# Recognizing a helical face of alpha-hemoglobin-stabilizing protein

This site on human alpha-hemoglobin-stabilizing protein mixes carboxylates and amides with exposed aliphatic and aromatic side chains. A binder must cover the nonpolar surface while replacing the hydrogen bonds that neighboring polar groups make with water. Here the binder is an antibody Fv.

Target sequence: MALLKANKDLISAGLKEFSVLLNQQVFNDPLVSEEDMVTVVEDWMNFYINYYRQQVTGEPQERDKALQELRQELNTLANPFLAKYRDFLKSHELPSHPPPSS

Starting Fv: VH: EVQLVQSGAEVKKPGESLKISCKGSGYNFTDSFIGWVRQMPGKGLEWMGDIFPKLNLITYSEKFKVQVTISADKSISTAYLQWSSLKASDTAMYYCARRPLGYRRGSPDSTIYWGQGTLVTVSS VL: DIVMTQTPLSLSVTPGQPASISCRSSQSLVGLLGYNYLHWYLQKPGQSPQLLIYKASYRASGVPDRFSGSGSGTDFTLKISRVEAEDVGVYYCSQLLQQPFTFGQGTKVEIK

Co-folded model of the target and the binder:
Amino acid sequence: MALLKANKDLISAGLKEFSVLLNQQVFNDPLVSEEDMVTVVEDWMNFYINYYRQQVTGEPQERDKALQELRQELNTLANPFLAKYRDFLKSHELPSHPPPSS
Amino acid sequence: EVQLVQSGAEVKKPGESLKISCKGSGYNFTDSFIGWVRQMPGKGLEWMGDIFPKLNLITYSEKFKVQVTISADKSISTAYLQWSSLKASDTAMYYCARRPLGYRRGSPDSTIYWGQGTLVTVSS
Amino acid sequence: DIVMTQTPLSLSVTPGQPASISCRSSQSLVGLLGYNYLHWYLQKPGQSPQLLIYKASYRASGVPDRFSGSGSGTDFTLKISRVEAEDVGVYYCSQLLQQPFTFGQGTKVEIK
Repeated sequence: MALLKANKDLISAGLKEFSVLLNQQVFNDPLVSEEDMVTVVEDWMNFYINYYRQQVTGEPQERDKALQELRQELNTLANPFLAKYRDFLKSHELPSHPPPSS
Repeated sequence: EVQLVQSGAEVKKPGESLKISCKGSGYNFTDSFIGWVRQMPGKGLEWMGDIFPKLNLITYSEKFKVQVTISADKSISTAYLQWSSLKASDTAMYYCARRPLGYRRGSPDSTIYWGQGTLVTVSS
Repeated sequence: DIVMTQTPLSLSVTPGQPASISCRSSQSLVGLLGYNYLHWYLQKPGQSPQLLIYKASYRASGVPDRFSGSGSGTDFTLKISRVEAEDVGVYYCSQLLQQPFTFGQGTKVEIK
């Protein structure tokens, strides 16, 4: 099932904004643990998913598919930033990312 | 220290407009979410909407989407909640709440802070 | 919408005794990278809510260590190891994973 053009355009715009904000956070935020950076990335992913849930159009199945695609693309963009941050921490001997705890 | 100071209590009549404010200090205002929460007399808490001031990104609960407007003025670190026409059923306490982007353990800047609340009373 | 259900809705505790409050969500609160988007607040009489626990198990700055949170997915618990007079009020859980963000009904804690 192909997405409506409007939903594809929203997803593309959202991914661009997300990428810009992640780069700003990496350079504008004080160096802290990898876990703290993971919480920033996840909070942004969660915000964008919720923001675009209100913006997508079409029938329920189309909206669900658009949001599912957004989730997949956000995760794909997030992994390189987390890997870059982990490599940065290794070169500066900062803590690596632990598993999330509850 | 992080503080959210809300505008004072309001007594209004049905049909009147109203704009209440929430001023943040002690943190980077534009890099945090400001949410609005309603508490009707004797009741629990209801999320109304959020704003991310840096990008002017605003989200609403469907329940409140057409009833209120959320906005912010970055130059004075202030968020707003606004009604164009109040109803008696809008009588409630209204809180703003700041949420950080991410949580840095051990930092005061890494927690959710609530304003003191603004009591809005709408009666004939 | 994600429904948040707290139990009990009212709790009367002898000072110095433990208290436990349950919060259940109708859907998993686990984010894409593994954190639980579940928070706990206390609203003391006449005051605004204050954060106690964020992301299920992390104490907010300044919160005494007698408060602890646990759980994952859909089942969460707030424990107070020794209830003090200053702990009275209404405790709320909330989920911040999916809008509309929702709160539990509240648990009123009183000293008997």

All structures and binding outcomes described here are computed, and none is measured. Binder residues are marked VH or VL, and numbering is sequential along each chain. Each mutant is made from, and compared with, the template, meaning the best design so far.

## 1. VL Q98E

With VL Q98E, computed binding is essentially unchanged. The CDR-L3 glutamine rests against target R53. Glutamate could in principle pair with that arginine, but the pose shifts and it only grazes target N50 and R53.

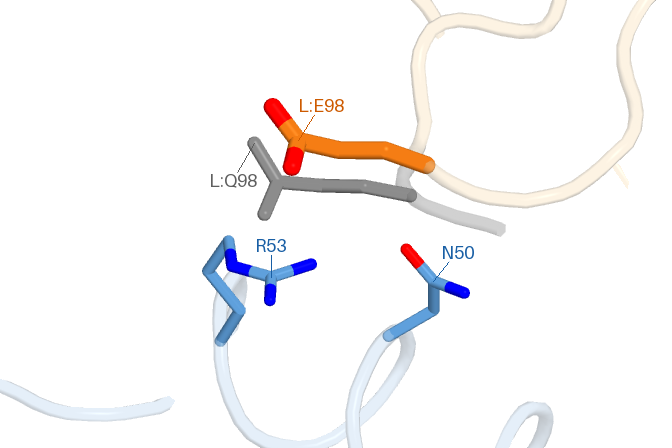
VL Q98E, with the old side chain in gray, the new in orange, and target N50 and R53 in blue. Throughout, dashed lines are the polar contacts of just the one model drawn; a bond that most other predictions lack is treated as absent in the text.

## 2. VH Y103P

VH Y103P sends computed binding down. The CDR-H3 tyrosine makes a backbone hydrogen bond to target T39, whereas proline lies against target D36, T39, P99 and P100 in a shifted pose. Proline restricts the backbone and lacks an amide hydrogen, which may be costly while this template relies on that bond.

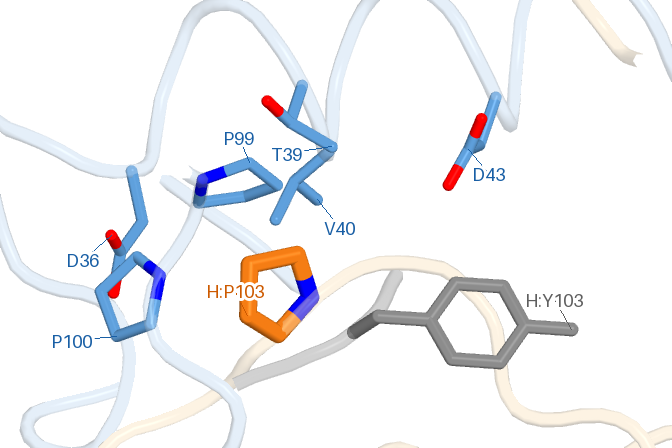
VH Y103P with target D36, T39, P99 and P100.

## 3. VH F52L

Computed binding goes down with VH F52L. In CDR-H2, phenylalanine meets the rings of target W44 and F47. Leucine contacts target F18 instead, as the Fv shifts and loses VH contacts with target Q54. The shorter, branched side chain probably fits the aromatic patch less well.

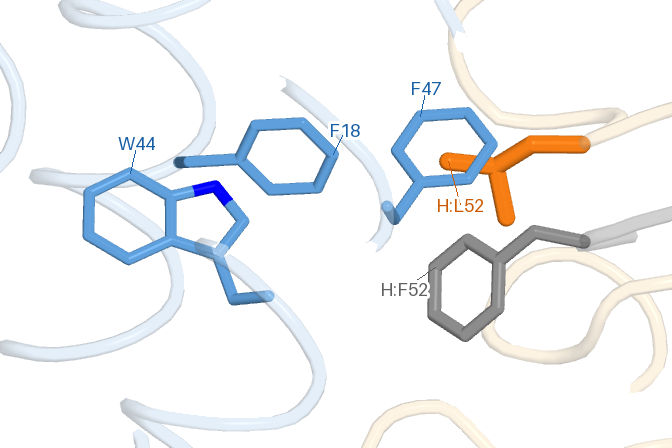
VH F52L with target F18, W44 and F47.

## 4. VH L101N

VH L101N drives computed binding far down. The CDR-H3 leucine lies across target V40, D43 and W44, where an amide would plausibly be hard to bury. The mutant cannot be placed reliably on the target, so this inference rests on the old contacts alone.

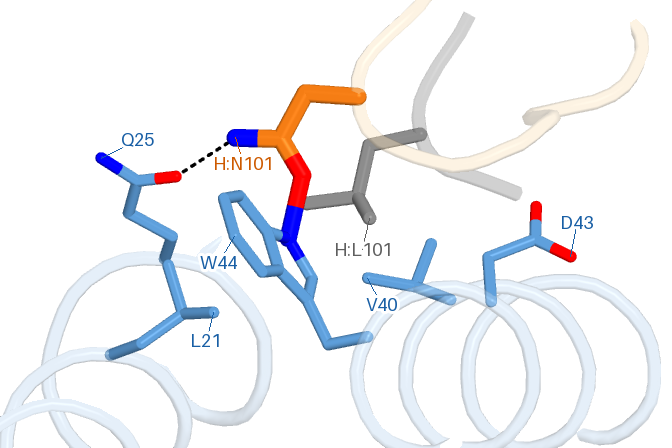
VH L101N with target V40, D43 and W44.

## 5. VL Y35N

With VL Y35N, computed binding goes up, and the mutant becomes the template. The CDR-L1 tyrosine covers target V38, T39 and E42. Asparagine gives up the first two, but keeps the backbone hydrogen bond to E42 and adds one from its side chain. A donor for this carboxylate appears to be worth more than the ring's packing.

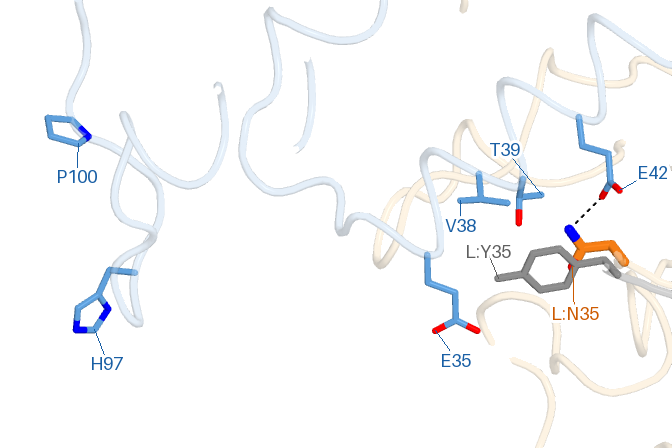
VL Y35N with target V38, T39 and E42.

## 6. VH D31T/R104Y

The pair VH D31T/R104Y brings computed binding down. In CDR-H1, threonine reaches target L21, where aspartate has no steady partner. In CDR-H3, tyrosine trades arginine's salt bridge to target D29 and hydrogen bond to Q25 for packing against V26, D36 and V40. Either edit could be responsible.

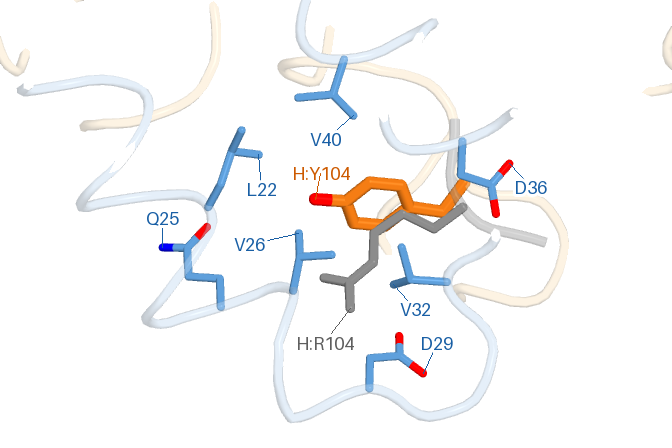
VH R104Y with target Q25, V26, D29, D36 and V40.

## 7. VL L97N

VL L97N leaves computed binding about level. The backbone hydrogen bonds to target N46 and N50 persist. Asparagine adds a side-chain bond to N46 while VL L96 loses its own bond to that residue, so gain and loss may cancel.

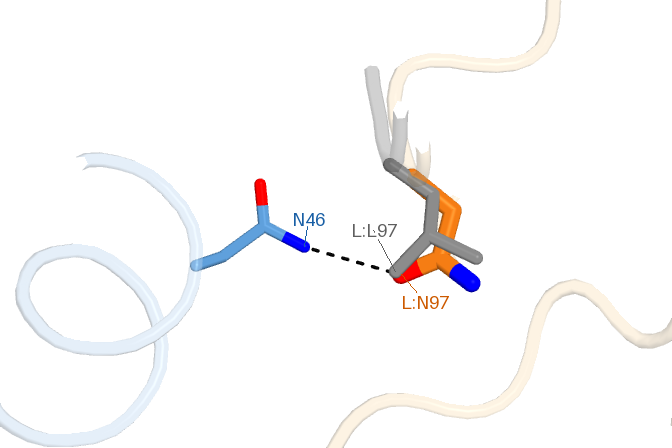
VL L97N with target N46.

## 8. VH R104L

Computed binding holds steady with VH R104L. Leucine settles against target V40 and gives up the salt bridge to target D29, which VH R105 now contacts. The bridge seems dispensable, perhaps because the loop can rearrange.

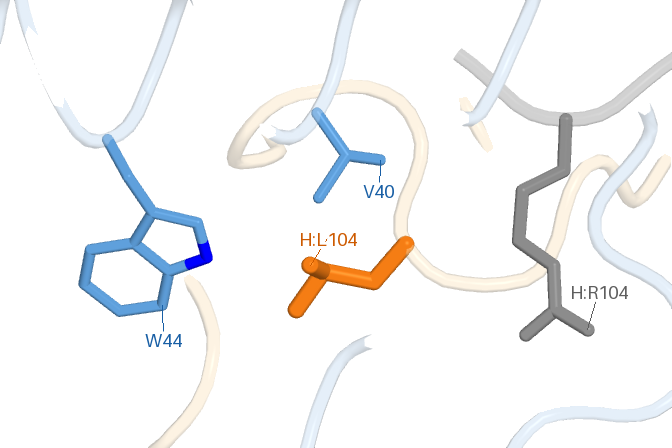
VH R104L with target V40 and W44, the old binder superimposed on the new pose.

## 9. VL K55H

VL K55H makes little difference to computed binding. The CDR-L2 salt bridge to target D43 becomes a hydrogen bond, suggesting that a polar partner suffices without a full positive charge. The template still carries only VL Y35N.

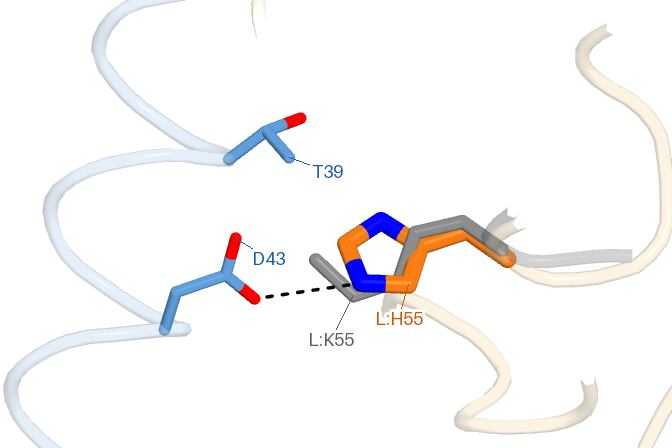
VL K55H with target T39 and D43.

## 10. VH L57A/Y103P

Computed binding goes up with VH L57A/Y103P, and both edits enter the template. Alanine keeps leucine's contacts with target F47 and Y51, and VH L55 now reaches F47 too. Proline, like the tyrosine in this background, only skims target D36 and D43.

Alanine may let CDR-H2 settle closer, and proline may cost less than in mutant 2 because the bond to target T39 is already gone. Neither edit is tested alone on this template, so neither can take the credit.

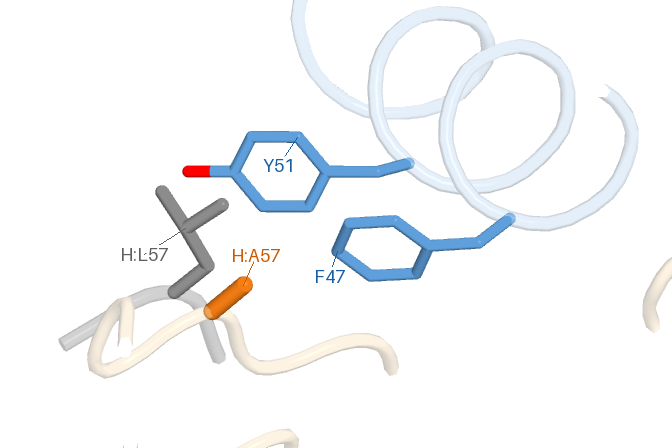
VH L57A with target F47 and Y51.

## 11. VH G102K

After VH G102K, computed binding stays much the same. Glycine's backbone bond to target D43 gives way to a lysine that bonds to the target N28 backbone and lies along V32 and V40. The new contacts apparently just offset those lost.

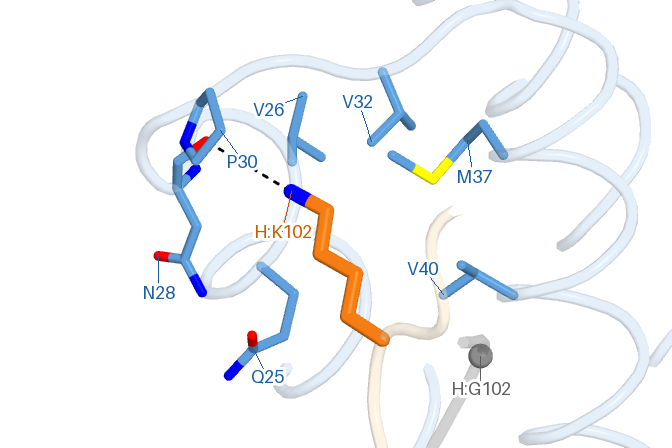
VH G102K with target N28, V32 and V40.

## 12. VL L32D

VL L32D takes computed binding up and is carried forward. The CDR-L1 leucine touches target M45, I49 and R71. Aspartate loses I49 but keeps the other two and the backbone bond to target E42, adding a salt bridge to R71 and a hydrogen bond to N75. These polar partners probably explain the gain.

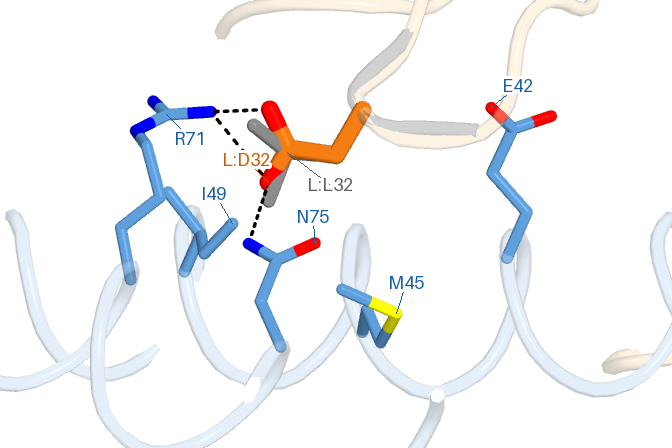
VL L32D with target E42, M45, I49, R71 and N75.

## 13. VH F52M

Computed binding scarcely moves with VH F52M. Methionine keeps phenylalanine's contact with target F47. Its flexible, unbranched chain may follow that surface better than leucine does on the earlier template of mutant 3.

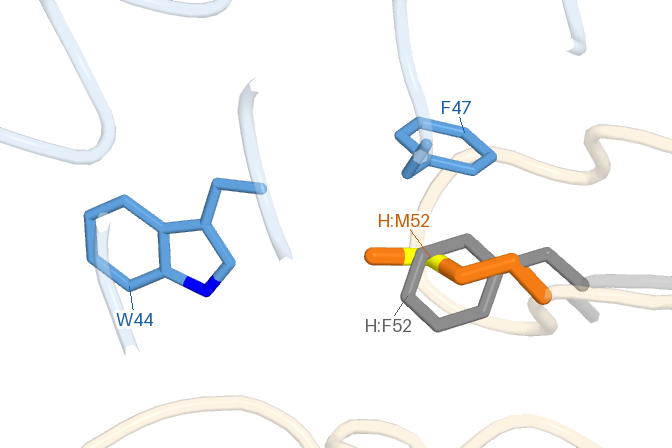
VH F52M with target W44 and F47.

## 14. VL L33N

With VL L33N, computed binding goes down sharply. Leucine nestles among target V38, V41, E42 and M45. Asparagine bonds to the V38 backbone but loses V41 and M45, and neighboring VL D32 loses its hold on E42 and M45. A hydrophobic anchor here seems to position the CDR-L1 loop.

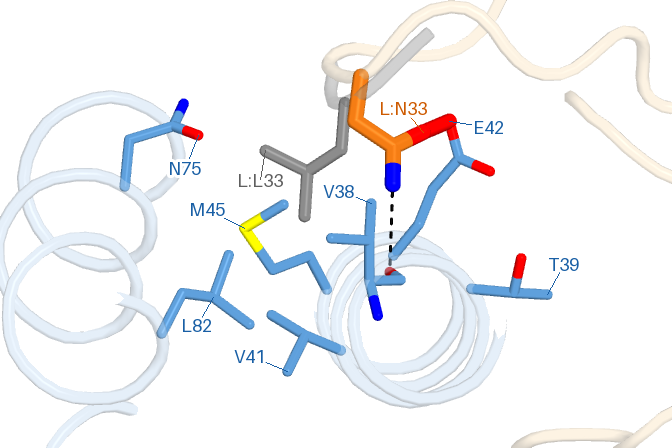
VL L33N with target V38, V41, E42 and M45.

## 15. VH F33L

VH F33L has no clear effect on computed binding. Both side chains meet target F47 from CDR-H1, so nonpolar contact appears sufficient without a ring.

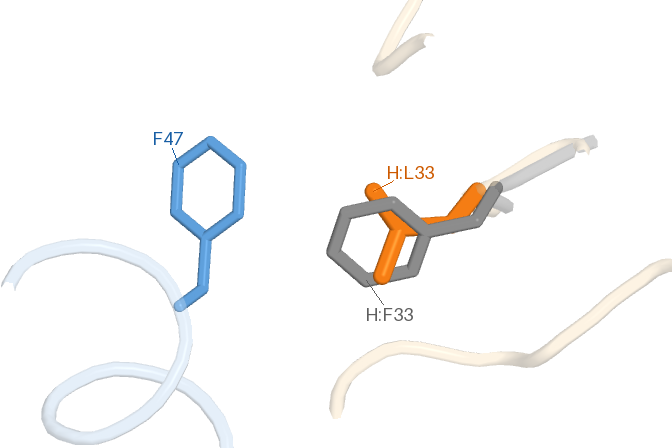
VH F33L with target F47.

## 16. VL Q99T

Computed binding remains similar with VL Q99T. Threonine preserves the packing and backbone bond to target N50 but drops glutamine's hydrogen bond to target Q54. That bond may contribute little, or new VH R104 contacts may compensate.

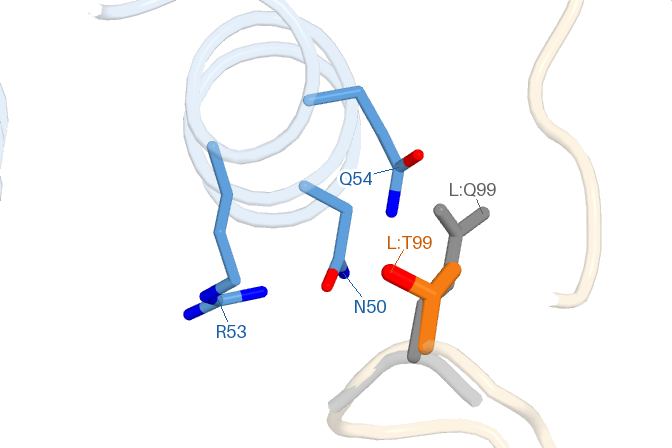
VL Q99T with target N50, R53 and Q54.

## 17. VL Q98E

On the current template, VL Q98E again leaves computed binding about where it was. Glutamate leans on target R53 as glutamine does and forms no salt bridge. A nearby opposite charge does not guarantee an ion pair.

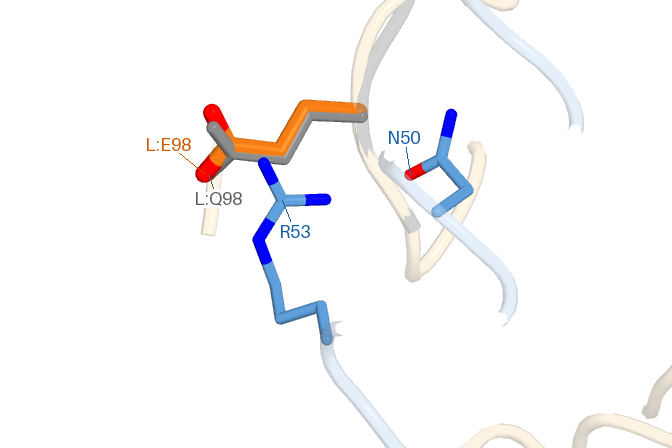
VL Q98E with target N50 and R53.

## 18. VH P103H/VL D32Y

Together, VH P103H/VL D32Y move computed binding down. Histidine, like proline, hardly reaches the target. Tyrosine regains target I49 and hydrogen-bonds to R71, but forfeits the salt bridge and the bond to N75. That loss is a plausible cause, although the VH edit may contribute.

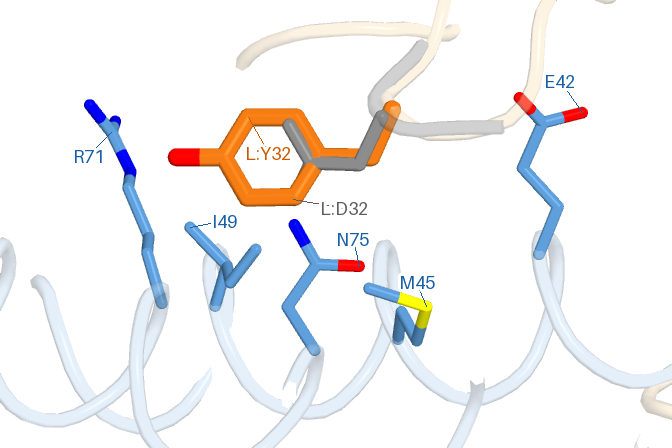
VL D32Y with target M45, I49, R71 and N75.

## 19. VL N35R

VL N35R gives roughly equal computed binding, and the template stands. Arginine replaces asparagine's side-chain bonds to target T39 and E42 with salt bridges to target E35 and E42. Polar contact with E42, more than small size, seems to set both apart from tyrosine.

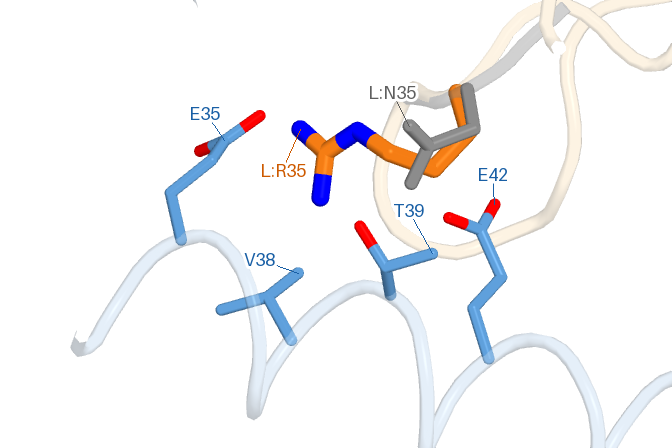
VL N35R with target E35, T39 and E42.

## The final design and what the target asks for

The best design combines VH L57A/Y103P with VL L32D/Y35N. Its computed binding is far above that of the starting Fv, and its interface is predicted with confidence.

Final Fv: VH: EVQLVQSGAEVKKPGESLKISCKGSGYNFTDSFIGWVRQMPGKGLEWMGDIFPKLNAITYSEKFKVQVTISADKSISTAYLQWSSLKASDTAMYYCARRPLGPRRGSPDSTIYWGQGTLVTVSS VL: DIVMTQTPLSLSVTPGQPASISCRSSQSLVGDLGNNYLHWYLQKPGQSPQLLIYKASYRASGVPDRFSGSGSGTDFTLKISRVEAEDVGVYYCSQLLQQPFTFGQGTKVEIK

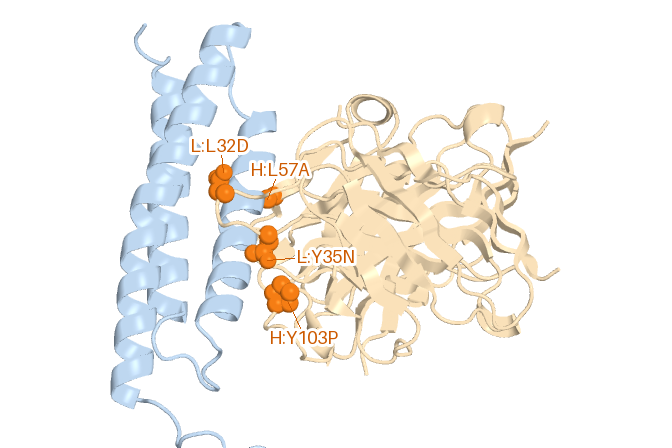
The final complex, with the target in pale blue, the binder in pale orange, and side chains that differ from the start as orange spheres.

In CDR-L1, the predictions favor a hydrophobic anchor between polar neighbors. VL L33 covers target V38, V41 and M45, aspartate at VL 32 pairs with target R71, and asparagine or arginine at VL 35 joins the loop backbone in holding target E42. Target D43 accepts lysine or histidine at VL 55. CDR-L3 engages target N46 and N50 largely through its backbone and tolerates the side chains tried.

In VH, they favor nonpolar cover for target W44, F47 and Y51: leucine at 101, phenylalanine or methionine at 52, and phenylalanine or leucine at 33. Alanine at VH 57 and proline at VH 103 are supported only as a pair.

Above all, the predictions argue against asparagine in place of VL L33 or VH L101, and less strongly against leucine at VH 52 or proline at VH 103 while that position's backbone still bonds to the target.